User: The target is a predicted acetyltransferase from Bacillota: MIELKELSLDDKAKIYDMLHEIGPGENGFENRGYYVDNINFQDYLLGNIEMSKGVNLNPKLVPQTIYWLYMDNQPVGIGKIRDYLNCNLMISGGHIGYCIRPSKRGYGYGNTILLELLKKAKEKNITKVLITCRDYNIPSRKVIEKNGGKFQDINDHICRYWIDNL

The starting nanobody is: QVQLVESGGGLVQAGGSLRLSCAASGFTSITYTIYWYRQAPGKEREWVAAILRGGNNTEYADSVKGRFTISRDNAKNTVYLQMNSLKPEDTAVYYCYVKLKRRYWGQGTQVTVSA

In silico complex, binder last:
């Protein structure tokens, strides 16, 4: 059973454990949830909900929604969708970022989470999707290309791809 | 001097309604996110609803979505929880909660829903 669930104040230990397994970030994906202890986990959830709704949002940032990919009721990955691009996101970050927890890699979940995130982005009327990754991140590049990513350029080790999400 | 005081609890039949109030003092409630939690006998305290700082954006636990409505009256510095279509499973002590520099809880108000 595949399910992409939006981050919620109901999220509990399974999500907390995944965030700590993922670590601080890799290959350009940032995981601020790694630094959060149990006492402050509710604050982490609220902060991301506020960001998704633009509540008290730093003007240099855009609204962003966090999602969890579940496989058979177990969280396997985290995804992010940004509602639109600013100058920084046009260079690095794009509309969609994702990361599969280390213990669940090698099962094709990278392809799965991108497909599900593209469906959510379409619901948000994001029909031309920018995705970026490090040029040396061959697995991520293959996932993007398999999902219709059309290569734009590489600048400072950052590849940019566009997906027509009609 | 930060204080939250819940009121409005009581005994109600299944399918009925109650409105809980959380009177805030010592801070301006619109500048903070205010939560409702509940704790049933023998269970851990669980989140119910939140009204986000700066406006009227709201969030609800799946178990109460569509039945409960959280709202805020800035003039009275008070947050409300309108509970409709109550079920016996909603029986609990209801707490309002805010985090400033510290975490503050109200003393709670008992809601009992009879079958």
């Amino acid at each position: 059973m595949i399910e992409l669930k939006e981050l919620s104040l109901d999220d509990k230990a399974k999500i907390y454990d995944m965030l700590h397994e993922i670590g601080p970030g890799e290959n350009g994906f940032e995981n601020r949830g790694y630094y959060v202890d149990n006492i402050n986990f509710q604050d982490y959830l609220l902060g991301n909900i506020e960001m998704s709704k633009g509540v008290n949002l730093n003007p240099k940032l855009v609204p962003q929604t966090i999602y969890w990919l579940y496989m058979d009721n177990q969280p396997v990955g985290i995804g992010k969708i940004r509602d639109y691009l600013n100058c920084n996101l046009m260079i690095s970050g794009g509309h969609i970022g994702y990361c599969i927890r280390p213990s669940k890699r090698g099962y094709g979940y990278g392809n799965t989470i991108l497909l599900e995130l593209l469906k959510k982005a379409k619901e948000k009327n994001i029909t031309k999707v920018l995705i970026t990754c490090r040029d040396y991140n061959i697995p991520s590049r293959k996932v993007i290309e398999k999902n219709g990513g059309k290569f734009q350029d590489i600048n400072d080790h950052i590849c940019r791809y566009w997906i027509d999400n009609l | 001097q930060v204080q939250l005081v819940e009121s409005g609890g009581g005994l109600v039949q299944a399918g009925g309604s109650l409105r809980l109030s959380c009177a805030a003092s010592g801070f301006t409630s619109i500048t903070y996110t205010i939560y409702w939690y509940r704790q049933a006998p023998g269970k851990e305290r669980e989140w119910v609803a939140a009204i986000l700082r700066g406006g009227n954006n709201t969030e609800y636990a799946d178990s109460v979505k569509g039945r409960f409505t959280i709202s805020r009256d800035n003039a009275k510095n008070t947050v409300y929880l309108q509970m409709n279509s109550l079920k016996p499973e909603d029986t609990a002590v209801y707490y309002c909660y805010v985090k400033l520099k510290r975490r503050y809880w109200g003393q709670g108000t008992q809601v009992t829903v009879s079958a």

Model: Every binding outcome here is a prediction, drawn from computed structures of the two proteins together.

User: With the nanobody numbered sequentially, the first trial is L52V/R53Y. Both original CDR2 residues touch target E50, and R53 forms a salt bridge with it while also contacting target N56. What happens?

Model: Predicted affinity falls sharply, and no reliable binding pose emerges. Losing the salt bridge may contribute, but the two changes cannot be separated.

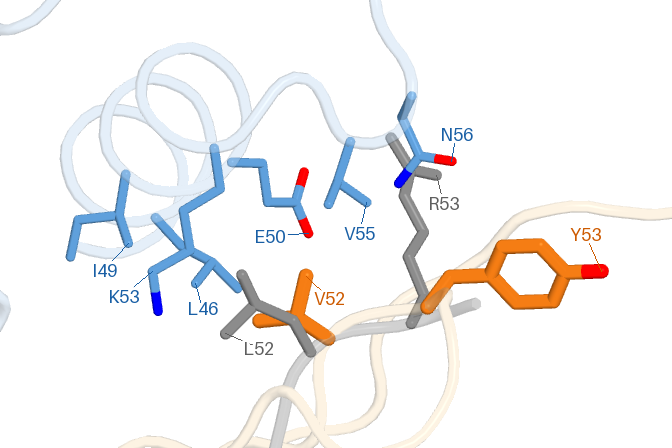
L52V/R53Y near target E50, K53 and N56, with old side chains gray, new ones orange and target residues blue. In every panel, a dashed line is a polar contact in that particular model; the discussion ignores those that don't recur across predictions.

User: What about K99R in CDR3, where the lysine pairs with target D43?

Model: It ranks about the same, so the parent sequence, the best so far, remains the starting one. Arginine keeps the positive charge and the salt bridge, which probably makes it equivalent.

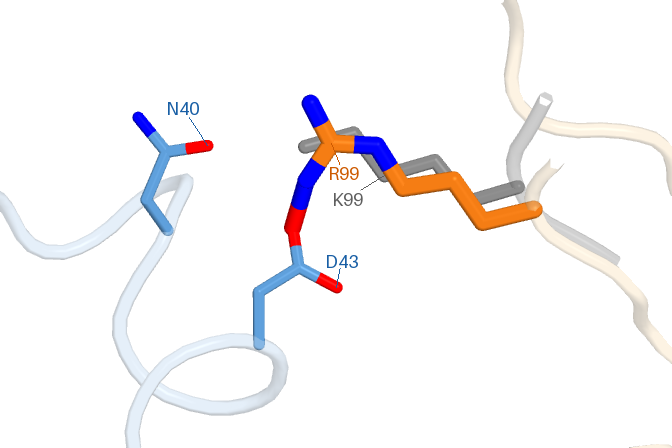
K99R beside target N40 and D43.

User: Binder Y35, in CDR1, rests against target L9 and L46. How does Y35F fare?

Model: It is predicted to bind more tightly and becomes the parent sequence. Phenylalanine touches both leucines, though binder L52 loses contact with target E50. Removing the hydroxyl plausibly suits this hydrophobic patch.

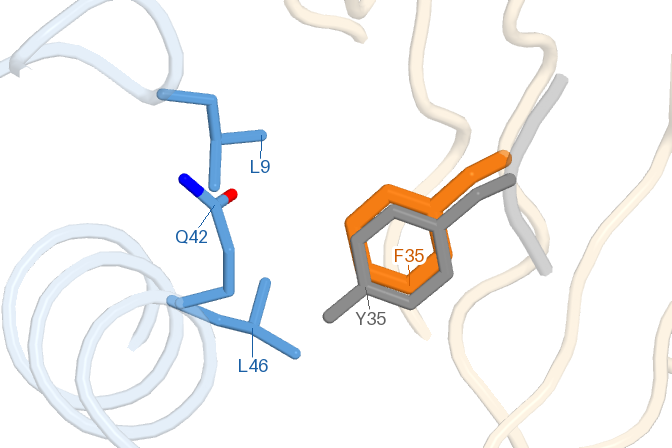
Y35F among target L9, Q42 and L46.

User: And Y97K/K99R in CDR3? Y97 has no steady target contact, while K99 pairs with target D43.

Model: This ranks lower and is dropped. R99 keeps the salt bridge, but K97 finds no partner. Since K99R alone was neutral earlier, the unpaired lysine is the likelier cost.

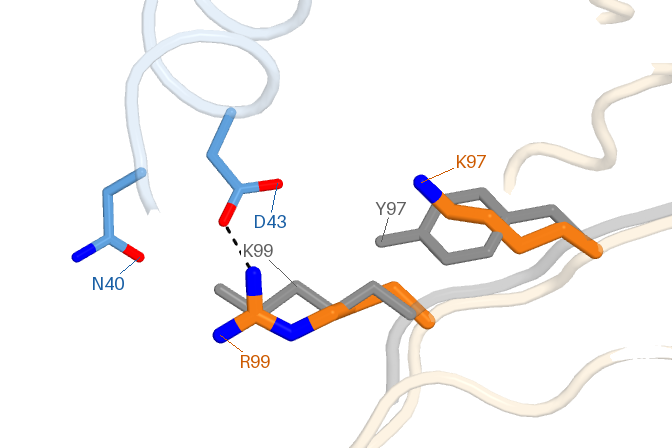
Y97K/K99R near target N40 and D43.

User: In CDR1, T33 touches target L46 and hydrogen-bonds to target E50. What does T33Q do?

Model: By the model, binding becomes much less likely, with no dependable pose. The longer glutamine may not fit where threonine makes its hydrogen bond.

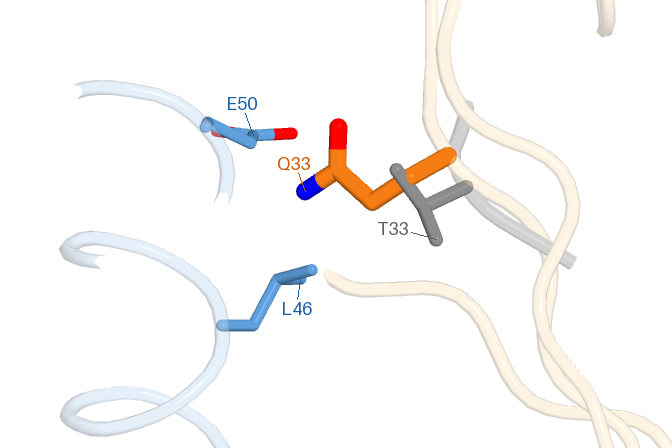
T33Q beside target L46 and E50.

User: What about T33I/L52V, replacing that threonine and the leucine that now lies against target K53?

Model: It ranks far lower, and the model cannot place the binder with certainty. Isoleucine lacks the hydroxyl for bonding to target E50, though L52V may also contribute.

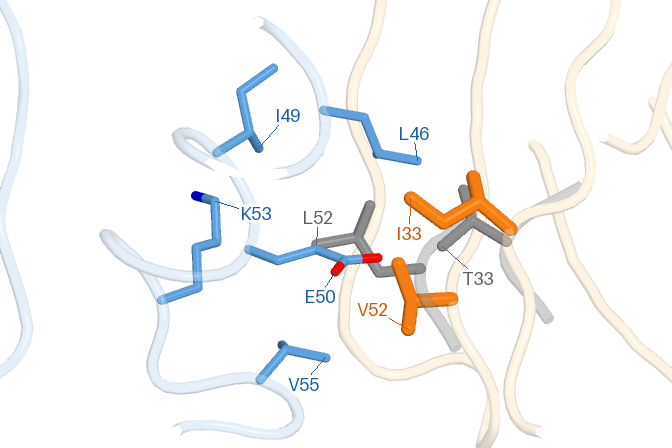
T33I/L52V overlaid on the parent's pose, near target L46, E50 and K53.

User: Next is F35V/E59L. F35 contacts target L9 and L46, while E59, in CDR2, touches target I49 and pairs with target K53.

Model: Predicted affinity rises, making this the parent sequence. V35 only grazes target L46, and L59 keeps the I49 contact without the salt bridge. Binder W47 and Y97 gain hydrogen bonds to target D10 and D43 respectively, and binder R53 reaches target V55. Meanwhile, binder R53 and K99 lose their salt bridges, and binder D62 its backbone bond to D10. A smaller residue at 35 and a hydrophobic one at 59 may let the interface resettle, but neither is tested alone.

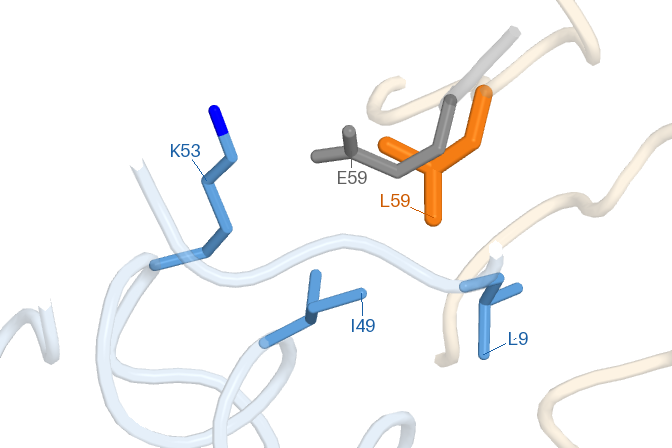
E59L near target L9, I49 and K53.

User: How about T33P/G54N/N57L/L59E? T33 contacts target L46 and E50. In CDR2, G54 has no steady partner, N57 brushes target K53 and V55, and L59 touches target I49.

Model: The variant is predicted to bind much more weakly. P33 still touches L46 and E50 but loses the hydrogen bond, N54 grazes target N56, L57 meets K53, and E59 regains its salt bridge. Proline may also distort CDR1, although any of the four changes could be responsible.

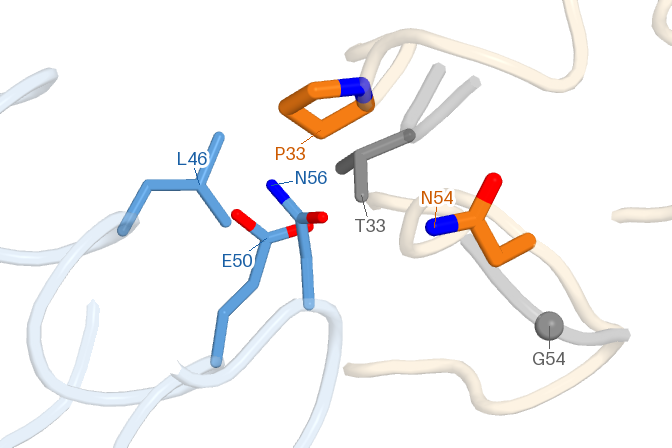
T33P/G54N near target L46, E50 and N56.

User: What of L52R/N57I/Y97I/R103I? L52 and N57 lie by target K53, and Y97 bonds to target D43. R103, in CDR3, hydrogen-bonds to target N40 and the I39 backbone, and pairs with D43.

Model: Predicted affinity drops steeply, leaving no trustworthy pose. The isoleucines at 97 and 103 cannot make those polar bonds, and R52 might repel target K53.

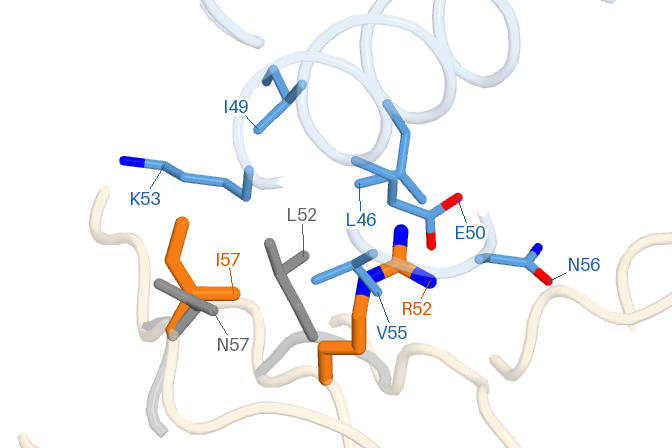
L52R/N57I overlaid on the parent's pose, near target E50, K53 and V55.

User: And Y97L alone, replacing the tyrosine that hydrogen-bonds to target D43?

Model: It ranks lower. L97 makes no lasting contact, although binder R53 and K99 recover their salt bridges. This suggests that a polar link from 97 to D43 is useful here.

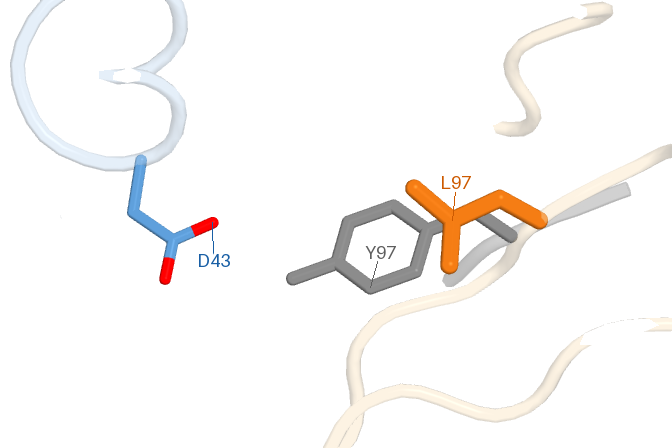
Y97L beside target D43.

User: Next is L52Q/R53K/Y97R/R103S. L52 touches target K53, R53 touches target V55 and N56, Y97 bonds to target D43, and R103 holds target I39, N40 and D43.

Model: This is far less likely to bind, by the model, and no clear pose forms. Serine is probably too short to replace R103's bonds, but the other changes cloud the cause.

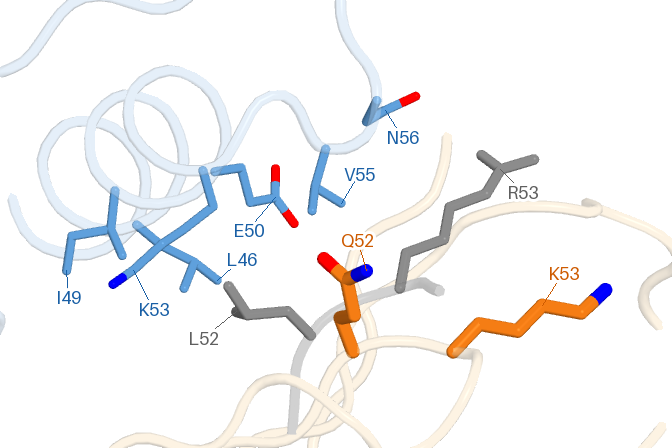
L52Q/R53K overlaid on the parent's pose, near target K53, V55 and N56.

User: Binder K99 now touches target D43 without a salt bridge. What does K99R do here?

Model: Predicted affinity is essentially unchanged, so the parent sequence stays. Arginine restores the salt bridge, and the contacts do not explain why that brings no gain.

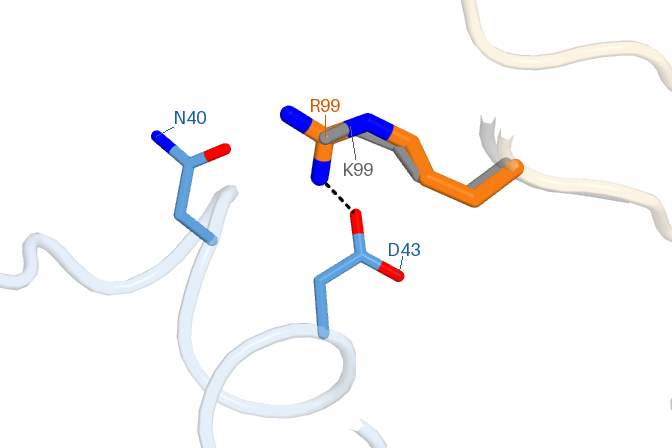
K99R near target N40 and D43.

User: And N57I, where the asparagine only skims target K53 and V55?

Model: It ranks about level and is not kept. I57 settles against K53, and binder W47 gains a hydrogen bond to target L9's backbone, apparently adding little.

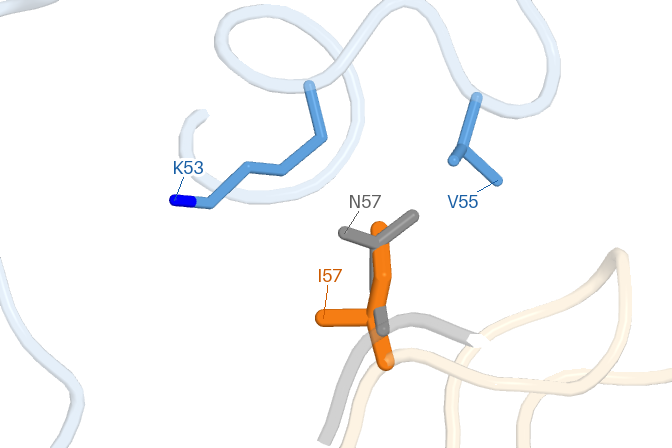
N57I beside target K53 and V55.

User: What about S29V/N57I/Y97K/K99R? S29, in CDR1, has no steady contact, N57 skims target K53 and V55, and both Y97 and K99 meet target D43.

Model: It is predicted to bind more tightly and becomes the parent sequence. V29 still has no partner, and I57 rests on K53. Both K97 and R99 form salt bridges with D43, R99 bonds to target N40, and binder R53 pairs with target E50 again. Unlike in the earlier Y97K/K99R trial, K97 reaches the aspartate, perhaps because F35V/E59L has altered the fit. That could explain the gain, though no single change is isolated.

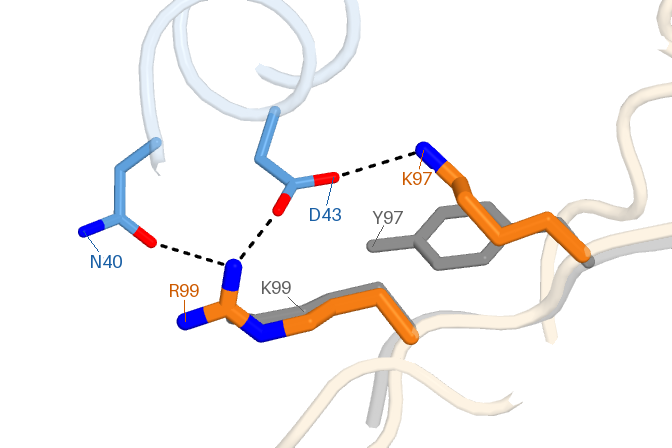
Y97K/K99R beside target N40 and D43.

User: How does L52W fare, where the leucine lies against target K53?

Model: It ranks far lower and yields no convincing pose. Tryptophan is probably too bulky for this spot.

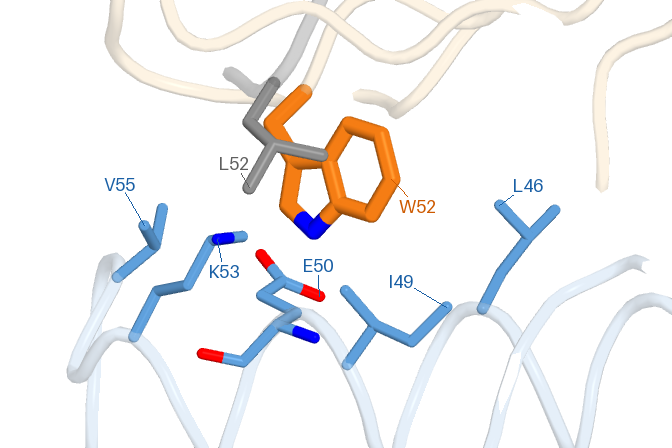
L52W near target I49, E50 and K53.

User: And T33Y/R103F? T33 contacts target L46 and E50, and R103 bonds to target I39, N40 and D43.

Model: Predicted affinity falls a long way. Y33 touches L46 and E50 but hydrogen-bonds to D43 instead. F103 keeps arginine's neighbors without its hydrogen bonds or salt bridge. Aromatic contact seems a poor substitute for the original polar bonds, though each change's share is unknown.

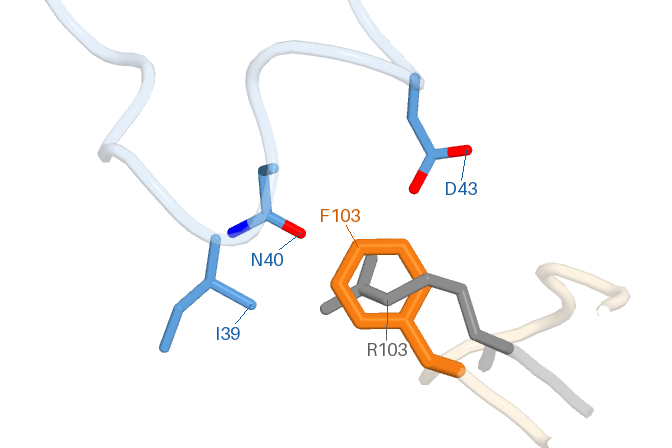
R103F beside target I39, N40 and D43.

User: Binder V35 only grazes target L46. What happens with V35W?

Model: It is predicted to bind far more weakly. W35 reaches target L9, Q42 and L46, but binder K97 loses its salt bridge, and binder L52 and R103 no longer rest against target K53 and I39 respectively. The large ring may wedge the surfaces apart.

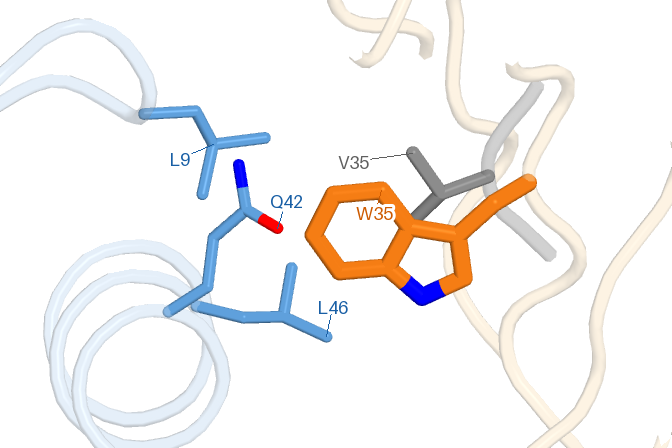
V35W among target L9, Q42 and L46.

User: Which design is best overall?

Model: The one carrying S29V/Y35V/N57I/E59L/Y97K/K99R, which ranks far above the start and has a confidently modeled interface: QVQLVESGGGLVQAGGSLRLSCAASGFTVITYTIVWYRQAPGKEREWVAAILRGGNITLYADSVKGRFTISRDNAKNTVYLQMNSLKPEDTAVYYCKVRLKRRYWGQGTQVTVSA

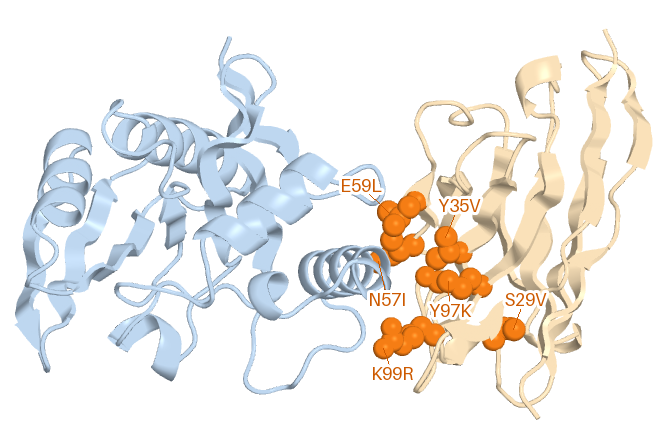
The final complex, with the target pale blue, the binder pale orange and side chains that differ from the start as orange spheres.

User: What does this target want from a binder?

Model: The predictions favor positive CDR3 side chains around target D43: K97, R99 and R103, with both arginines also bonding to target N40. They favor a small hydrogen-bonding threonine at 33 facing target L46 and E50, and R53 pairing with E50. Aliphatic side chains line the same helix, with binder L52 and I57 against target K53 and binder L59 against target I49. Framework Y37 and W47 bond to target Q42 and D10 respectively, but are never varied.

Position 35 appears to suit a modest hydrophobic residue. Avoid tryptophan there or at 52, and be wary of replacing T33, L52 or R103: every variant that does so ranks far lower, although R103 is never changed alone.